# Mutations in a minibinder against a Thiodiazotropha CdiI domain protein

A tyrosine set in a surface loop is the landmark of this binding site, on a CdiI immunity protein domain-containing protein from Thiodiazotropha. The binder is a 90-residue miniprotein. All structures here are modelled, and every effect is a computed estimate that no experiment has confirmed.

Target sequence: MRMNKEALNYFFKGYFHQDWFAEYGIFENAVRDFCDNESESRVTSVKIAIDELIAHGDVTEQMIYEFGGYVKPSALDFTPEEWLTKVVEIMGE

Starting binder: DFLRVLREAREYEEALRRVLRVLSELREAEAEARRSGAGEERVRELRRRLVELKVESSSAFQAAYSPENEPYRAQLDEIFKDDAPRRAPQ

In silico complex, binder last:
Amino acid sequence: MRMNKEALNYFFKGYFHQDWFAEYGIFENAVRDFCDNESESRVTSVKIAIDELIAHGDVTEQMIYEFGGYVKPSALDFTPEEWLTKVVEIMGE
Amino acid sequence: DFLRVLREAREYEEALRRVLRVLSELREAEAEARRSGAGEERVRELRRRLVELKVESSSAFQAAYSPENEPYRAQLDEIFKDDAPRRAPQ
Repeated sequence: MRMNKEALNYFFKGYFHQDWFAEYGIFENAVRDFCDNESESRVTSVKIAIDELIAHGDVTEQMIYEFGGYVKPSALDFTPEEWLTKVVEIMGE
Repeated sequence: DFLRVLREAREYEEALRRVLRVLSELREAEAEARRSGAGEERVRELRRRLVELKVESSSAFQAAYSPENEPYRAQLDEIFKDDAPRRAPQ
């Protein structure tokens, strides 16, 4: 399976960097800011990349960290897959 | 080795400084746009630039402060102990 690593890196490093919680407070704010600030093409590319990650299965918190994200879904009472699904839902709003 | 990690940590500090400078410029541009009703293009340009700088800062942070570099953490902390204002504000 081919993943758009560049899109995932951009999203996680830009909006879920090591200090994202101080900037946004809740993850929904970070996702909404991404959608508000970025082109429709960029949002679509990232949404597709996340959908492909979910479809692959066995998503882990380590994988999110490796893409540059400092968000831990377990700390938010989500599995990684549940959290990513919610993120995509917000992008579709 | 330590010298590579030190270079990466210095790159992080420089990247963070750029983030903070652009963030200050953005805050000023947003306030001016609210007062004048103009300047949305500059605000958008600064927001795009800010995200690009955050990506650079995050990449540098991961390179310097990844778990495999933990043995160097105390030395880095001693070297950068006076740089507290340069850490990300969020």

At the start, the binder's second helix makes most of the contacts. Its Phe61 lies against target Gln18 and Tyr70, Lys54 forms a salt bridge with target Glu23, and Ser59 hydrogen-bonds to target Lys13. Each step mutates the binder and is compared with the working design, the best one up to that point.

## Step 1: Arg47Gly

Arg47Gly comes out behind in the prediction and is dropped. Arg47, in the second helix, grazes target Asn37, whereas glycine makes no lasting contact. Glycine also tends to destabilize helices, which may matter more than so light a touch.

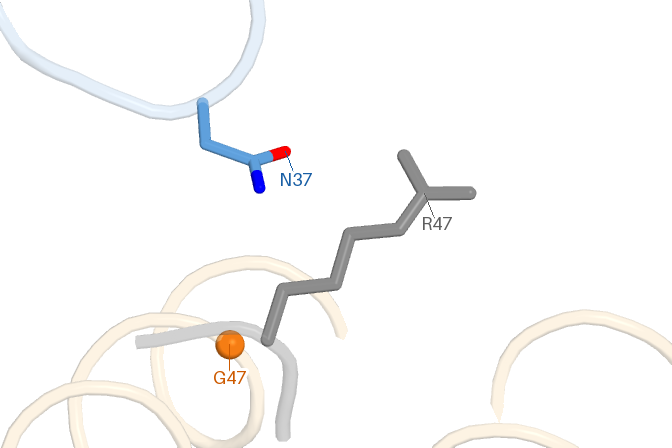
Arg47Gly beside target Asn37, with the old side chain in gray, the new one in orange and target residues in blue. The close-ups each come from a single predicted structure, whose polar contacts are dashed; only those that persist from model to model count as bonds in the text.

## Step 2: Ala88Glu

The calculation favors Ala88Glu, and it enters the working design. In the binder's C-terminal tail, Ala88 only brushes target Asp19, while Glu88 makes a backbone hydrogen bond to target Tyr70. Binder Lys54 and Ser58 also settle against target His17, and Ser57 bonds to target Gln18, although Gln62 leaves Tyr70. Because the bond at position 88 uses the backbone, the benefit may come from a repositioned tail.

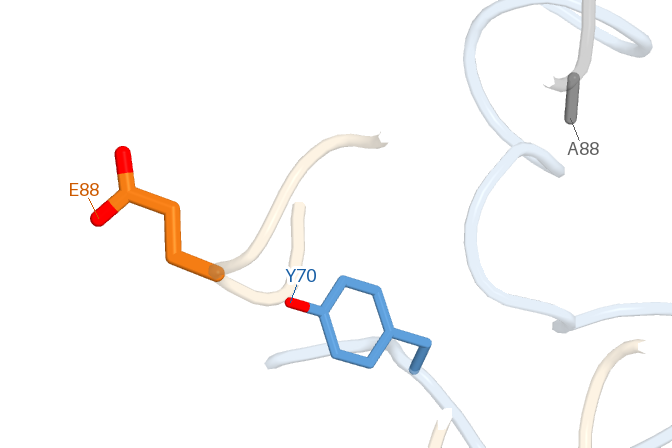
Ala88Glu near target Tyr70, with the old binder laid onto the new pose.

## Step 3: Leu16Arg

Leu16Arg leaves the prediction essentially unchanged and is not kept. Leu16, in the first helix, has no stable contact, and arginine reaches target Asp19 to form a salt bridge. The cost of stripping water from both charges may offset their attraction.

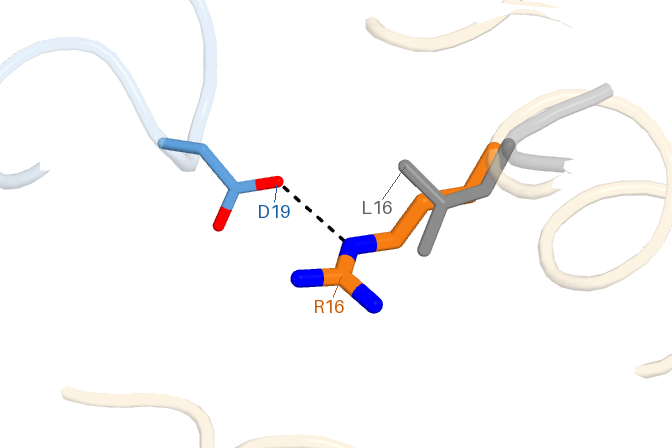
Leu16Arg with target Asp19.

## Step 4: Glu8Leu + Leu16Arg + Ser57Ala + Lys81Pro

The predicted effect of Glu8Leu + Leu16Arg + Ser57Ala + Lys81Pro is positive, and all four are carried forward. Arg16 again pairs with target Asp19, while Ala57 gives up the serine's hydrogen bond and just skims target Gln18. Position 8 in the first helix and position 81 in the tail stay off the target. Elsewhere, binder Gln62 meets target Gly68, and Arg86 meets target Gln18 and Asp19. No single mutation can take the credit, and Leu16Arg alone was neutral.

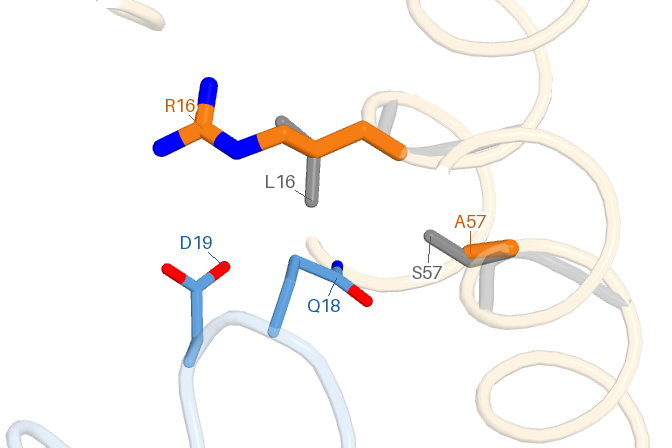
Ser57Ala and Leu16Arg with target Gln18 and Asp19.

## Step 5: Glu13Val

Glu13Val comes out ahead in the prediction and joins the working design. Neither residue at this first-helix position holds a target contact, so the effect is presumably indirect. Binder Arg47 now rests against target Asn37, Pro89 lies against target Lys72, and Gln90 forms a backbone-to-backbone hydrogen bond with that lysine. The contacts that Gln62 and Arg86 gained in step 4 disappear.

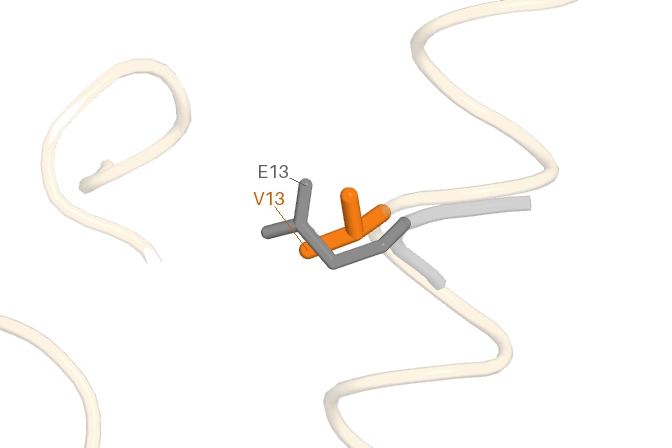
Glu13Val, with no target residue close enough to be drawn.

## Step 6: Ser59Pro + Gln62Glu + Glu88Ala + Pro89Gly

Ser59Pro + Gln62Glu + Glu88Ala + Pro89Gly is strongly disfavored by the calculation and is discarded. The variant cannot be placed reliably on the target. In the working design, Ser59 bonds to target Lys13, Gln62 to the backbone of target Tyr65, and Glu88 to target Tyr70, while Pro89 covers target Tyr70, Val71 and Lys72. Proline could distort the helix and glycine could loosen the tail, but the causes cannot be separated.

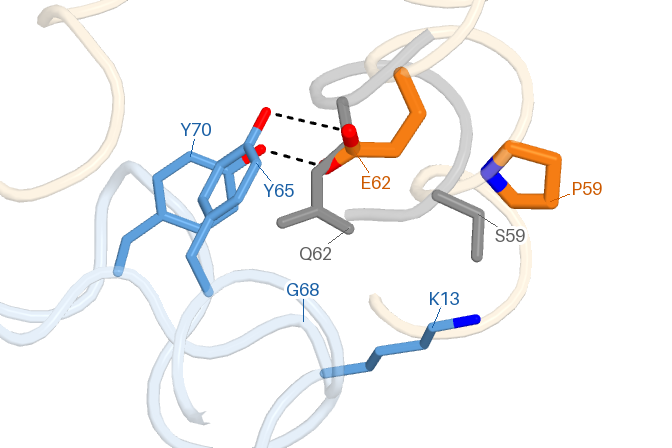
Gln62Glu and Ser59Pro with target Lys13, Tyr65, Gly68 and Tyr70.

## Step 7: Arg16Asp

Arg16Asp falls far behind in the prediction, so arginine stays. The salt bridge to target Asp19 gives way to two neighboring negative charges, and binder Glu88 loses its backbone bond to target Tyr70. Since leucine and arginine performed alike, repulsion is a likelier cause than the missing bridge.

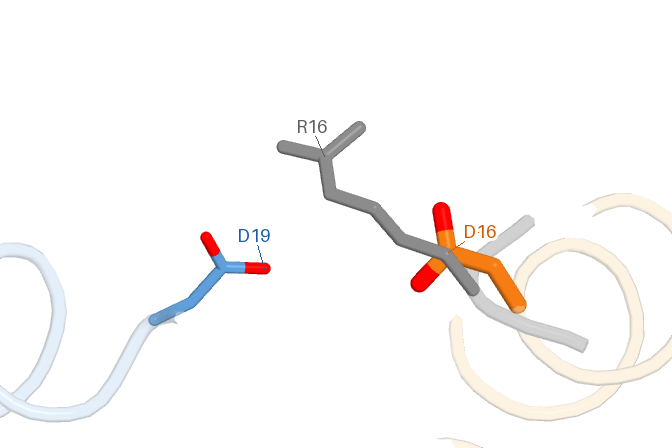
Arg16Asp with target Asp19.

## Step 8: Ser58Asp

For Ser58Asp, the predicted effect is strongly negative, and serine is retained. Ser58 sits in the second helix against target Lys13 and His17, whereas the aspartate variant has no dependable placement. Despite the nearby lysine, this spot probably has too little room or water for a carboxylate.

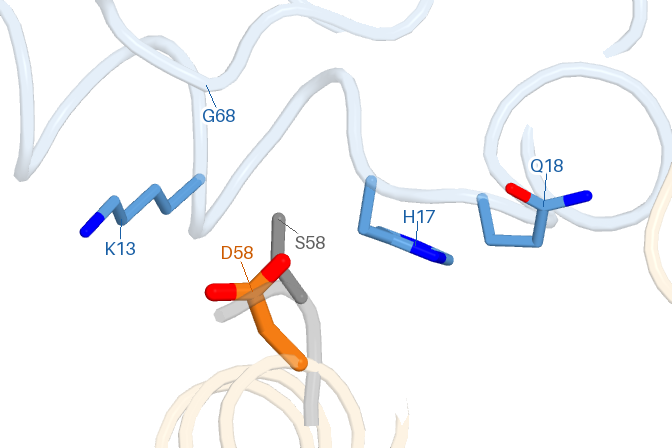
Ser58Asp among target Lys13, His17, Gln18 and Gly68.

## Step 9: Ala57Lys + Pro67Gly + Arg87Glu + Glu88Leu

The calculation disfavors Ala57Lys + Pro67Gly + Arg87Glu + Glu88Leu, and the set is dropped. Lys57 goes well beyond alanine's light touch, bonding to target His17, lying along Gln18 and pairing with Asp19. Leu88 keeps the backbone bond to target Tyr70 and adds packing, position 87 still skims that residue, and Gly67 loses a faint contact with target Tyr65.

Binder Ser58 trades its His17 contact for a bond to the target Lys13 backbone, Gln62 stops packing against Tyr65, and Gln90 releases target Lys72. These losses may outweigh the new contacts.

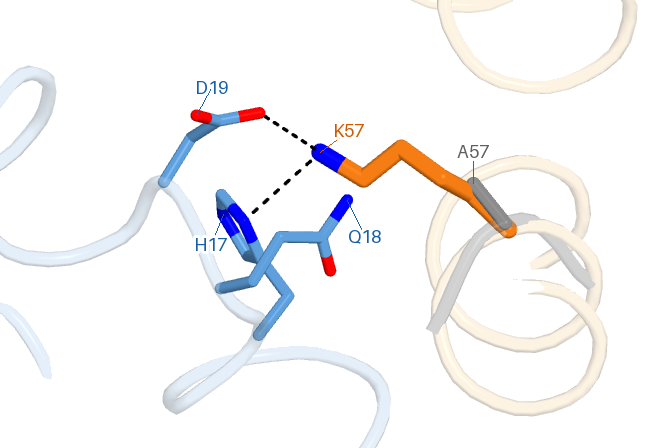
Ala57Lys with target His17, Gln18 and Asp19.

## Step 10: Gln90His

Gln90His is neutral in the calculation and is not adopted. Both versions of the binder's last residue lie against target Trp20 and Phe21 and keep the backbone bond with target Lys72, which suggests that either side chain can serve.

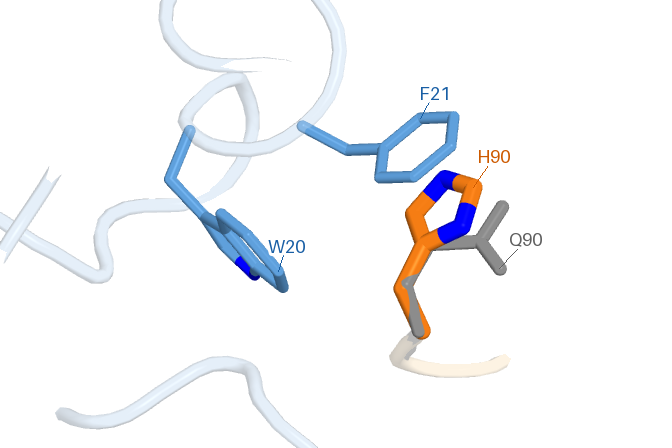
Gln90His with target Trp20 and Phe21.

## Step 11: Pro67Asn

With Pro67Asn, the prediction hardly moves, and proline remains. This loop residue only grazes target Tyr65, and asparagine loses that touch at no apparent cost.

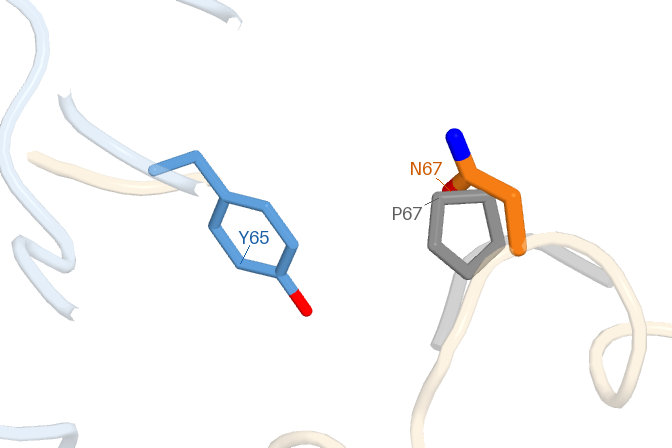
Pro67Asn near target Tyr65.

## Step 12: Arg47Tyr + Lys54Tyr + Arg86Lys + Arg87Tyr

Arg47Tyr + Lys54Tyr + Arg86Lys + Arg87Tyr comes out far behind in the prediction and is set aside. Its position on the target is uncertain. Before mutation, Arg47 meets target Asn37, Lys54 meets target His17 and Glu23, Arg86 makes a backbone bond to target Tyr70, and Arg87 brushes that tyrosine. Tyrosine at position 54 cannot form the salt bridge with Glu23, but that is only one possible cause.

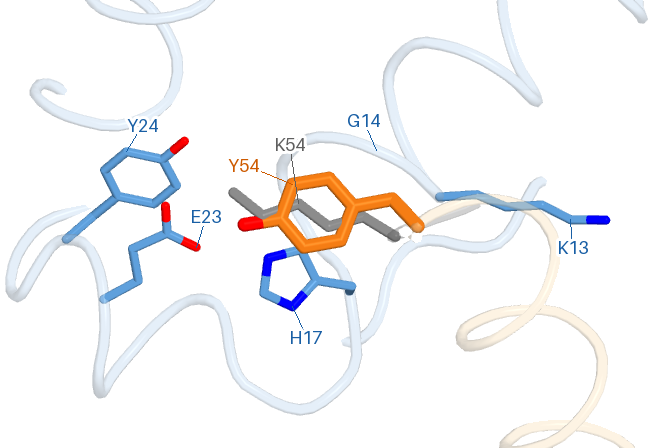
Lys54Tyr with target Lys13, Gly14, His17, Glu23 and Tyr24, the variant laid onto the earlier design's pose.

## Step 13: Phe61Ile

Phe61Ile has a large negative predicted effect and is rejected. The phenylalanine ring lies against target Gln18 and Tyr70, which the shorter, branched isoleucine scarcely reaches. Binder Val55 gains contact with target Tyr10, but Ser58 leaves target His17, and Arg86 and Glu88 lose their backbone bonds to Tyr70. The ring therefore seems to support both the helix's fit and the tail's attachment.

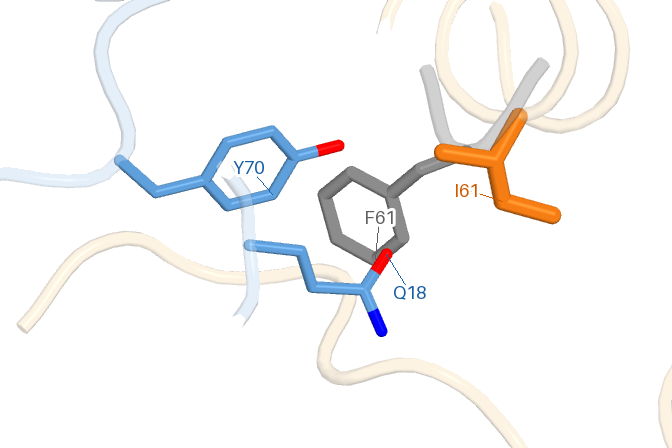
Phe61Ile with target Gln18 and Tyr70.

## Step 14: Arg16Gly + Ser58Glu + Phe61Arg + Glu88Asp

The calculation strongly disfavors Arg16Gly + Ser58Glu + Phe61Arg + Glu88Asp, and none is kept. Gly16 loses the bridge to target Asp19, and Glu58 keeps target Lys13 but not His17. Arg61 contacts and hydrogen-bonds to target Tyr70 yet leaves Gln18, while Asp88 loses the backbone bond to Tyr70.

Binder Arg86 picks up Gln18 and Asp19, but Tyr12 slips off Gln18 and Pro89 off target Val71. The result agrees with the single mutations at positions 58 and 61, without isolating either.

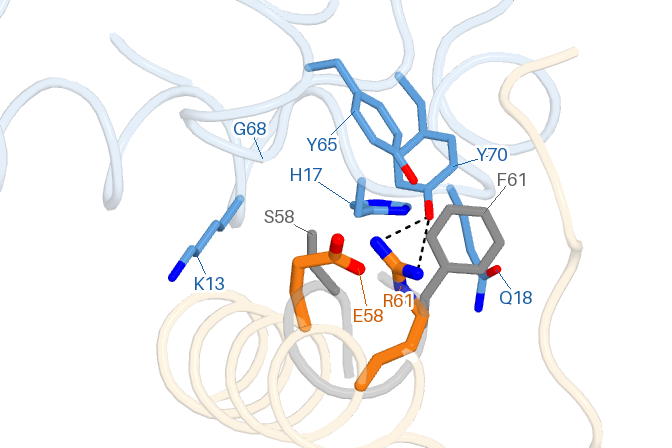
Ser58Glu and Phe61Arg with target Lys13, His17, Gln18, Tyr65, Gly68 and Tyr70.

## Step 15: Ala57Thr

Ala57Thr comes out level in the prediction, so alanine stays. Threonine, like alanine, makes only glancing contact with target Gln18 from the second helix.

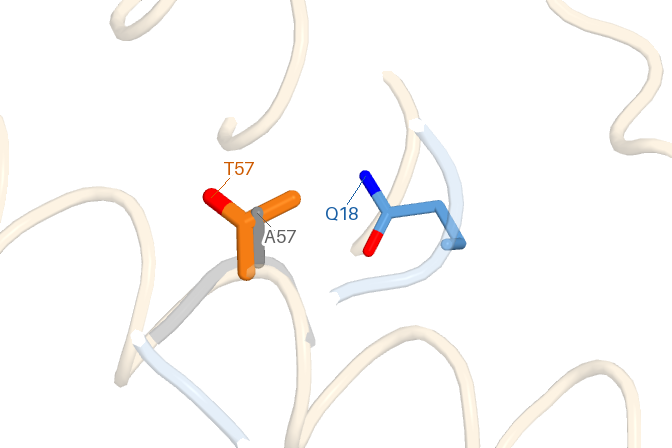
Ala57Thr with target Gln18.

## Step 16: Ala57Ser

The predicted effect of Ala57Ser is negligible, and it is not taken up. Serine restores the hydrogen bond to target Gln18, which apparently adds little. This suggests that Ser57Ala was not the source of the gain in step 4.

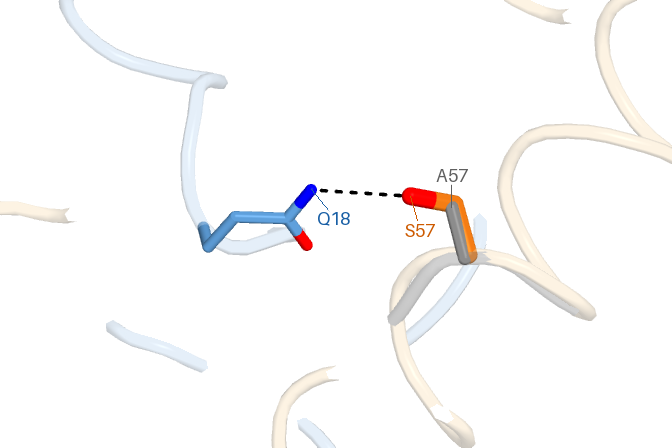
Ala57Ser with target Gln18.

## The final design

The best design overall is the one from step 5, carrying Glu8Leu + Glu13Val + Leu16Arg + Ser57Ala + Lys81Pro + Ala88Glu. It comes out far ahead of the start in the prediction, and its interface is modelled with confidence.

Final binder: DFLRVLRLAREYVEARRRVLRVLSELREAEAEARRSGAGEERVRELRRRLVELKVEASSAFQAAYSPENEPYRAQLDEIFPDDAPRREPQ

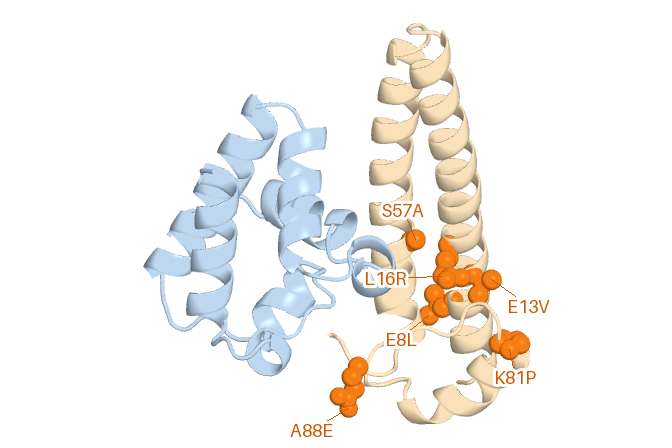
The final complex, with the target in pale blue, the binder in pale orange and side chains that differ from the start as orange spheres.

## What this target wants from a binder

The predictions favor an aromatic ring at binder position 61, against target Gln18 and Tyr70, and a small uncharged residue at 58, against target Lys13 and His17. The favored design also has Val51 against target Tyr10 and Tyr15, Lys54 paired with target Glu23, and Ser59 and Gln62 bonding to target Lys13 and Tyr65, though none of these was tested alone.

The calculation also favors a tail that follows target Tyr70 to Lys72, with backbone bonds from positions 86, 88 and 90 and packing from Pro89. Glutamate is preferred to alanine at 88, and valine to glutamate at 13, away from the interface. Position 57 accepts alanine, serine or threonine, and position 90 accepts glutamine or histidine.

The predictions argue against aspartate at 58, isoleucine at 61, glycine at 47, and a negative charge at 16, which faces target Asp19. An added salt bridge or hydrogen bond does not by itself ensure better predicted binding.